How does a binder grip a surface where greasy side chains lie scattered among charges? Covering the nonpolar parts releases ordered water, but every charge buried alongside them needs a new partner. That is the problem at this largely helical site on a bacterial DNA alkylation repair enzyme, and our binder is a nanobody. Every structure here, and every gain or loss in binding, is a computed prediction that no measurement has checked.

Here is the target: MNFAKIQDMKKALPIIDEWLENDNPNTRRAVTEGLRIWTSRPYFKDNPNEAIRRIVALKEDPSEYVRKSVGNALRDISKKFPELIKDELNNWKLESKEINQVYKLASKLIN

And here is the starting nanobody: EVQLVESGGGVVQPGGSLRLSCAASGFTIGPRTMYWYRQAAGIERELIASIILGTIIDYVDSVKGRFTISRDNSENTMYLQMNSLRAEDTGLYYCAKLGEVDFSALYKDVEDLLVWGQGTLVTVSS

Predicted starting complex, target first:
């Protein structure tokens, strides 16, 4: 049962990736919003970095709505995986107003 | 029209190297998710390397350390550098791109979402 659930989500990754790279920022935002609890799904529960990597890819998205969604998603994931998000955030270069806004949201629950 | 054209395949001895190219037209490769697959005789296509969302690079374990995916955005071309080639690397190599997902369509398989090149043959034999 769990094995089949893991396989099904792995097959969904290319669809998720197409939506995250879609030219329409509303589509990109919808994916980051709709999948904020990705780590409660069987595949992402066992593979949290697969969710984190994809969300992080949009941290400098030209759309403020997408960037806010990214920050909120990373914050929500940090409730279950604080060290993974902390490690990820430590790699960021905070050289723009845009990435600083995402960082502030993403780190809200981390010491 | 989206097109992908692979080249660079050939016959090489074990331990040798080849560089495959995937020339893209009809879209800009920079921000896109793109893949390399290979298919040995009698086996289904196997994903071997990815550039996901233009930034995330993944390899299957069997090619890690030997193959390197890269791209040149100014030439709109993706590459696969293959080193330390082995007999089991023999096969038809394809590049692929995520196509636009039509939410009204029913997809039976992930491969139905991909736009494929025609492939380039790599033969590793002594």
């Amino acid at each position: 049962m769990n094995f089949a659930k893991i396989q099904d989500m792995k097959k969904a990754l290319p669809i998720i990736d197409e939506w995250l790279e879609n030219d329409n920022p509303n589509t990109r935002r919808a994916v980051t919003e709709g999948l904020r609890i990705w780590t409660s799904r069987p595949y992402f529960k066992d593979n949290p970095n697969e969710a984190i990597r994809r969300i992080v890819a949009l941290k400098e998205d030209p759309s403020e709505y997408v960037r806010k969604s990214v920050g909120n998603a990373l914050r929500d994931i940090s409730k279950k995986f604080p060290e993974l998000i902390k490690d990820e955030l430590n790699n960021w270069k905070l050289e723009s107003k845009e990435i600083n806004q995402v960082y502030k949201l993403a780190s809200k629950l981390i010491n | 029209e989206v097109q992908l054209v692979e080249s660079g395949g050939g016959v090489v001895q074990p331990g040798g190297s080849l560089r495959l190219s995937c020339a893209a037209s009809g879209f800009t490769i920079g921000p896109r998710t793109m893949y390399w697959y290979r298919q040995a005789a009698g086996i289904e296509r196997e994903l071997i390397a990815s550039i996901i969302l233009g930034t995330i690079i993944d390899y299957v374990d069997s090619v890690k350390g030997r193959f390197t995916i890269s791209r040149d955005n100014s030439e709109n071309t993706m590459y696969l550098q293959m080193n330390s080639l082995r007999a089991e690397d023999t096969g038809l190599y394809y590049c692929a791109k995520l196509g636009e997902v039509d939410f009204s369509a029913l997809y039976k398989d992930v491969e139905d979402l991909l736009v494929w090149g025609q492939g380039t043959l790599v033969t590793v034999s002594s």

We number each chain sequentially, without an antibody scheme. At the start, the binder's CDR1 loop meets target Glu21 and Asp23, CDR2 reaches from Asp17 across to Arg53, Arg54 and Ala57, and CDR3 lies over Pro14, Ile15 and Glu18. Each variant is made from the running best and compared with it.

## Variant 1: positions 53 and 101

We swap binder Leu53 to Asn and Val101 to Arg, and the variant ranks far lower. In CDR2, Leu53 nestles among target Asp17, Leu20, Glu21, Arg54 and Ala57, while Val101 in CDR3 rests on Glu18. The variant cannot be placed reliably. Losing nonpolar packing may be the cost, but either swap could be responsible.

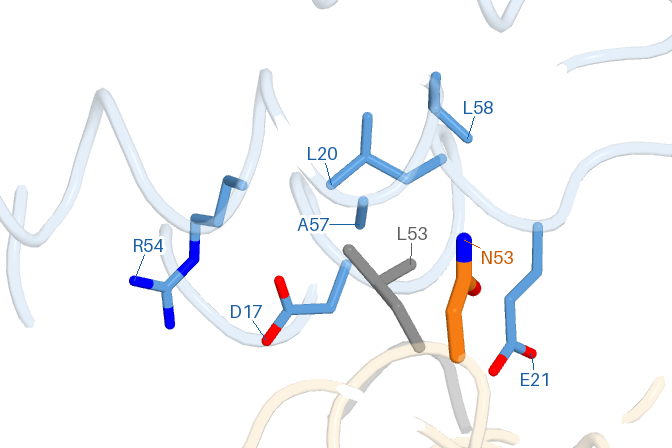
Leu53 to Asn, with the old side chain gray, the new one orange, and target residues including Leu20, Glu21 and Ala57 blue. In every panel, a dashed line is a polar contact in that particular model; the text counts only contacts that most of the models share.

## Variant 2: positions 53 and 58

Leu53 to Ile with Asp58 to Gly is computed to be strongly unfavorable. Glycine cannot make the salt bridge from binder Asp58 to target Arg53, although it removes a like charge near Glu50. Isoleucine branches closer to the backbone than leucine and may fit poorly. With no dependable structure, both explanations stay tentative.

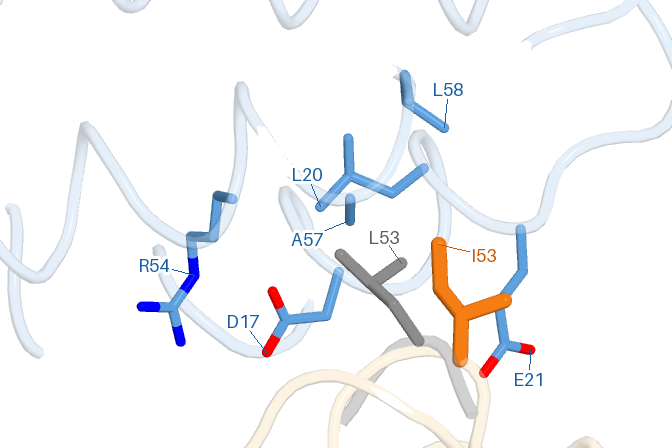
Leu53 to Ile, beside target Leu20, Glu21, Arg54 and Ala57.

## Variant 3: positions 32 and 53

Pair Arg32 to Lys with Leu53 to Tyr, and the design ranks far lower. Binder Arg32 forms a salt bridge with target Asp23 and a hydrogen bond to the backbone of Glu21. The new contacts are uncertain, but lysine keeps the charge, so suspicion falls on the bulky tyrosine.

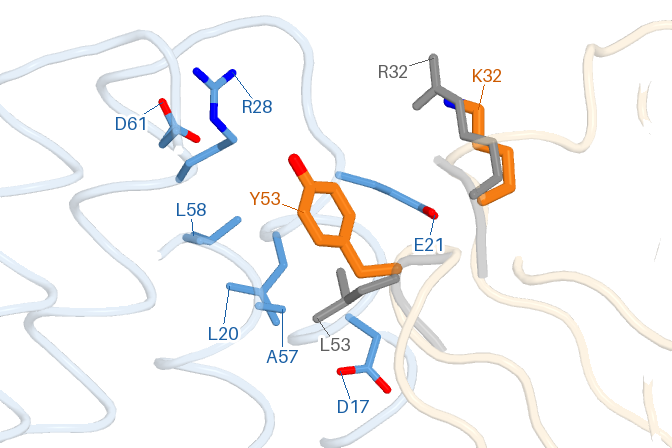
Leu53 to Tyr and Arg32 to Lys, with target Asp17, Leu20, Glu21 and Ala57.

## Variant 4: position 52

On its own, Ile52 to Gln ranks lower. This CDR2 isoleucine lies against target Asp17. Glutamine could in principle donate a hydrogen bond there, but no convincing complex emerges. Perhaps a compact nonpolar shape matters more, even beside an acid.

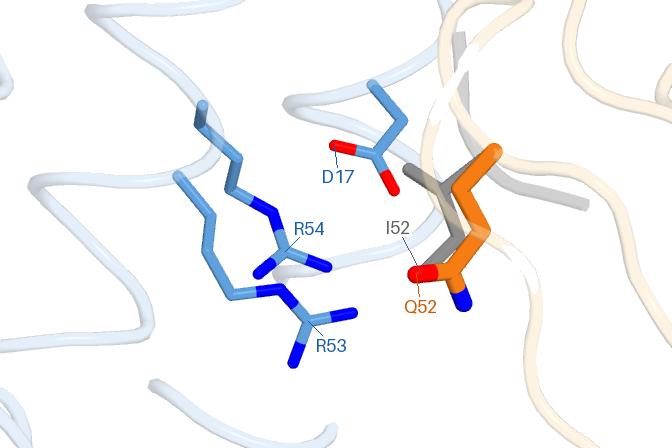
Ile52 to Gln, near target Asp17, Arg53 and Arg54.

## Variant 5: positions 56 and 113

Ile56 to Val and Leu113 to Ile together are computed to be very unfavorable. Binder Ile56 leans on target Arg53 and Arg54, whose long side chains offer hydrocarbon as well as charge, and Leu113 covers Ile15. Both swaps stay nonpolar, which points to shape, though we have no trustworthy structure to check. The start remains the running best.

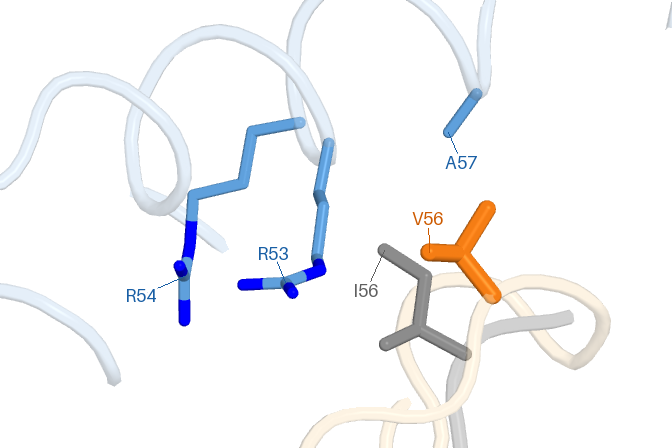
Ile56 to Val, with target Arg53, Arg54 and Ala57.

## Variant 6: position 100

Now Glu100 to Pro, which ranks far higher and becomes the running best. Both residues only graze target Glu18, so contacts alone don't explain the gain. We can infer two possible contributions: a negative charge leaves an acidic neighborhood, and proline may stiffen CDR3 in a useful shape.

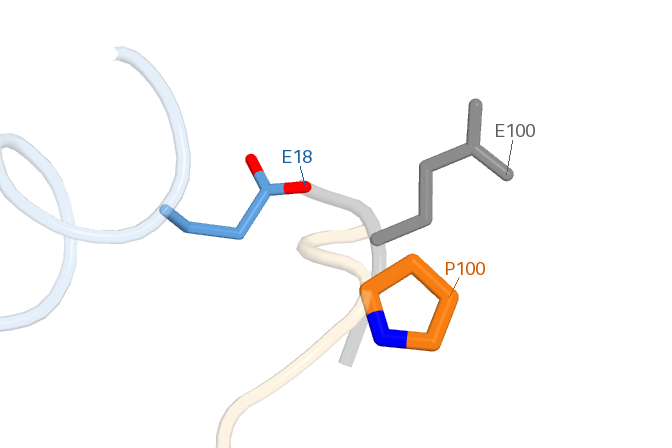
Glu100 to Pro, beside target Glu18.

## Variant 7: positions 98 and 113

With Leu98 to Lys and Leu113 to Val, the design ranks far lower. Binder Leu98 sits against target Pro14, Asp17 and Glu18, whereas Leu113 now just brushes Pro14 and Ile15. Lysine might seem suited to those acids, yet burying its charge could be costly. The variant's placement is unresolved, and we cannot separate the swaps.

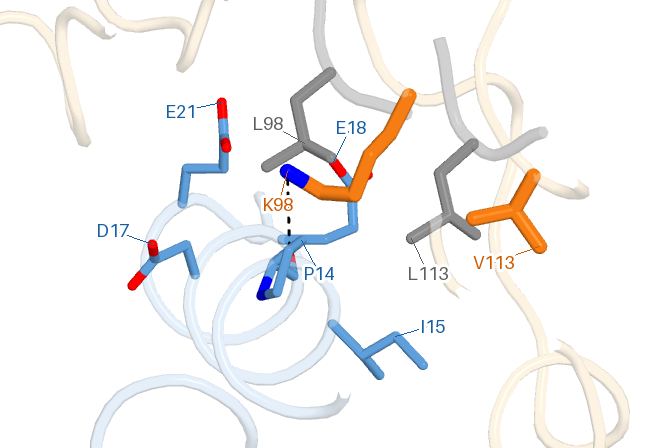
Leu98 to Lys and Leu113 to Val, with target Pro14, Ile15, Asp17 and Glu18.

## Variant 8: positions 32 and 55

Arg32 to Lys with Thr55 to Val is computed to be favorable, and both swaps carry forward. Lys32 keeps arginine's contacts with target Glu21 and Asp23. In CDR2, Thr55 scarcely reaches target Ala57, while valine, with a methyl in place of the hydroxyl, settles against it. That nonpolar match is a plausible cause, although Val55 is not tested alone.

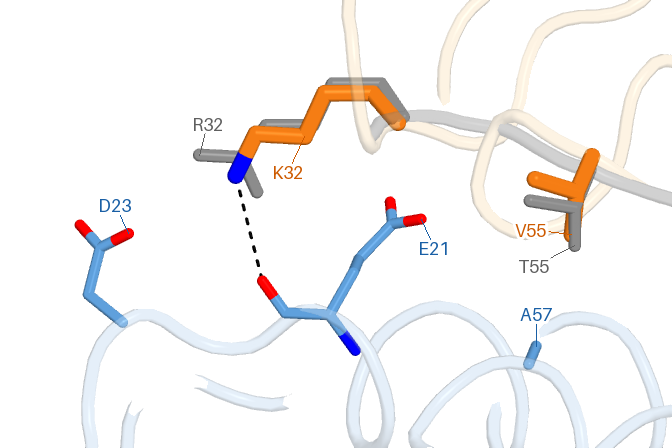
Arg32 to Lys and Thr55 to Val, with target Glu21, Asp23 and Ala57.

## Variant 9: position 99

Gly99 to Leu ranks higher and joins the running best. Like the glycine, the leucine hardly meets target Glu18, but its neighbors change. Binder Pro100 now presses on Glu18, Val101 trades packing there for a backbone hydrogen bond, and Val110 reaches target Ile15. Replacing a flexible glycine may help organize the loop.

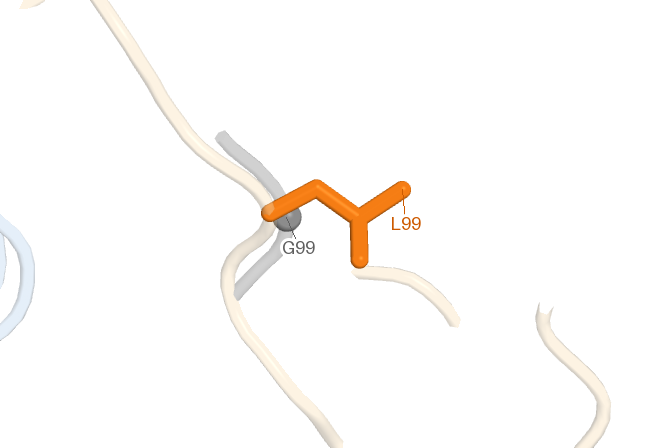
Gly99 to Leu, with no target residue near enough to draw.

## Variant 10: positions 32 and 110

Next come Lys32 to Asn and Val110 to Asp, a pair computed to be strongly unfavorable. The nanobody sits differently on the target. Position 32 gives up Glu21 and Asp23 for a faint touch on Ala30, and position 110 leaves Pro14 and Ile15 to skim Lys79. The lost salt bridge, an acid facing a greasy patch, or both could explain it.

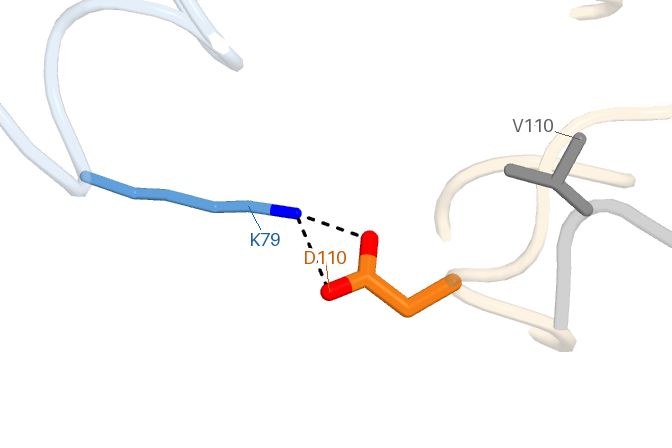
Val110 to Asp near target Lys79, with the old binder laid onto the new pose.

## Variant 11: position 98

Changing Leu98 to Pro sends the design far lower in rank. Leucine spans target Pro14, Ile15 and Glu18, and proline keeps only Glu18. Packing appears elsewhere, including binder Tyr35 on Pro14, but Lys32 loses its hydrogen bond and salt bridge, and Val55 leaves Ala57. Leucine's reach seems to help seat the whole interface, and proline may also distort the backbone.

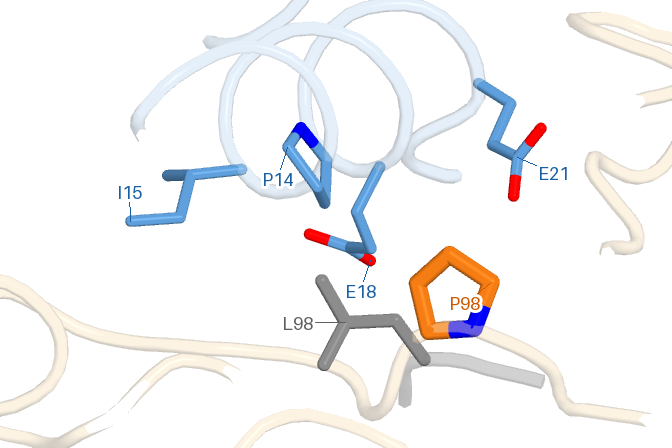
Leu98 to Pro, with target Pro14, Ile15, Glu18 and Glu21.

## Variant 12: position 103

Phe103 to Leu ranks about level, and the running best keeps phenylalanine. Either side chain rests on target Trp19, which suggests that this CDR3 position can supply nonpolar surface without an aromatic ring.

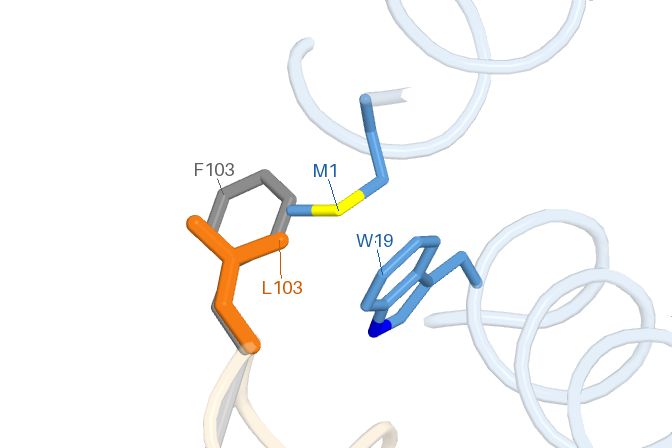
Phe103 to Leu, with target Met1 and Trp19.

## Variant 13: position 52

The swap of Ile52 to His is computed to be unfavorable. Histidine replaces packing on target Asp17 with a hydrogen bond. Although binder Val101 regains packing on Glu18, Lys97 loses its salt bridge to Glu21, Leu98 slips off Ile15, and Pro100 off Glu18. As with glutamine, a polar group seems a poor trade for isoleucine's fit.

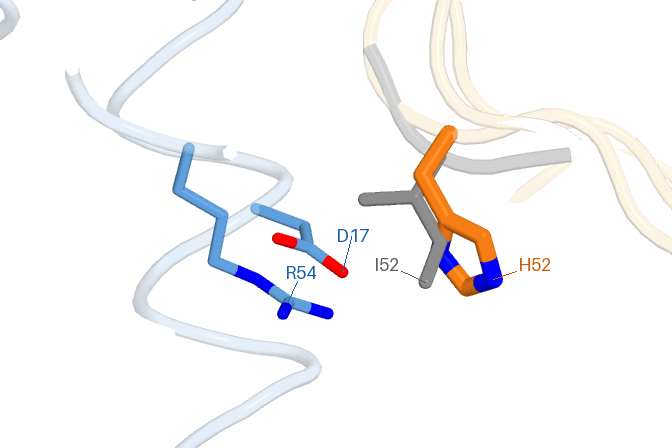
Ile52 to His, beside target Asp17 and Arg54.

## Variant 14: position 33

Take Thr33 to Ser, and the variant ranks lower. Both residues hydrogen-bond to target Glu21 through backbone and side chain. The losses lie elsewhere: binder Val55, Val101 and Phe103 stop packing against Ala57, Ile15 and Trp19, respectively. Threonine's methyl may steady the loops, but the local contacts don't show how.

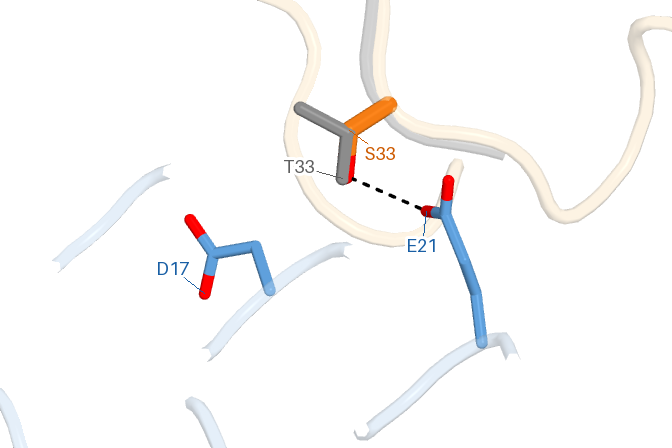
Thr33 to Ser, with target Asp17 and Glu21.

## Variant 15: positions 32 and 98

Lys32 to Arg plus Leu98 to Val is computed to be unfavorable. Arginine preserves the contacts with target Glu21 and Asp23, while valine holds Glu18 but loses Pro14 and Ile15. Binder Val101 and Val110 also leave Ile15 as Leu113 moves onto it, and Val55 leaves Ala57. The shorter side chain at 98 is the likelier cause, echoing proline.

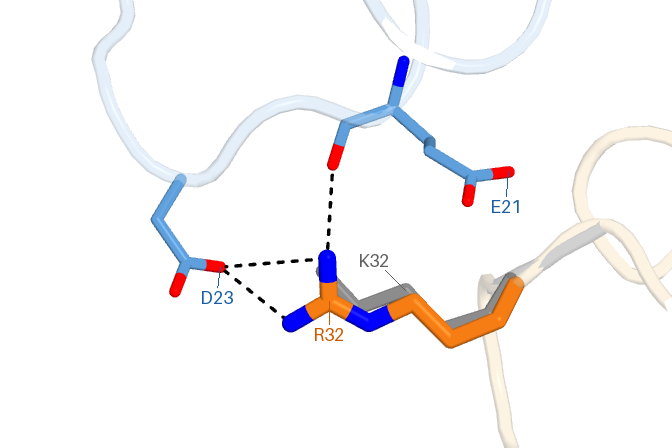
Lys32 to Arg, with target Glu21 and Asp23.

## Variant 16: positions 56 and 101

Combining Ile56 to Asp with Val101 to Met ranks far lower. Binder Ile56 lies along target Arg53 and Arg54, and Val101 touches Ile15 while making backbone hydrogen bonds to Glu18 and Trp19. Aspartate offers complementary charge but little hydrocarbon, and methionine may crowd the loop. Without a reliable arrangement, these remain guesses.

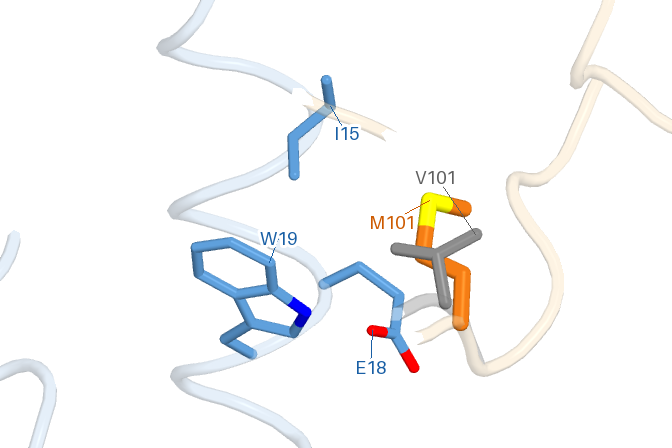
Val101 to Met, with target Ile15, Glu18 and Trp19.

## What the predictions favor

The overall best is variant 9, which ranks far higher than the start and carries Arg32 to Lys, Thr55 to Val, Gly99 to Leu and Glu100 to Pro. Its interface is predicted with confidence.

Here is its sequence: EVQLVESGGGVVQPGGSLRLSCAASGFTIGPKTMYWYRQAAGIERELIASIILGVIIDYVDSVKGRFTISRDNSENTMYLQMNSLRAEDTGLYYCAKLLPVDFSALYKDVEDLLVWGQGTLVTVSS

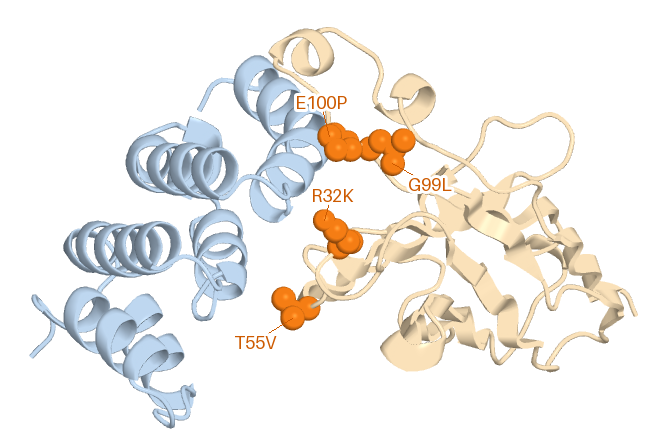
The whole final complex, with the target pale blue, the binder pale orange, and side chains that differ from the start as orange spheres.

So what does this target want? The predictions favor polar anchors surrounded by closely fitted nonpolar side chains. The binder's anchors are a positive residue at 32 for target Asp23, Thr33 and Lys97 for Glu21, and Asp58 for Arg53.

In CDR2, they favor Ile52, Leu53, Val55 and Ile56, covering the target from Asp17 across to Ala57, though the evidence at 53, 55 and 56 comes from paired swaps. In CDR3, they favor Leu98, Val101, Ala105, Leu106 and Val110 around target Ile15, with phenylalanine or leucine at 103 against Trp19. Leu99 and Pro100 probably help by shaping that loop.

They argue against an acid at 100, a shorter side chain at 33 or 98, and a polar one at 52. Above all, they caution against giving up a well-fitted nonpolar side chain simply because a target charge lies nearby.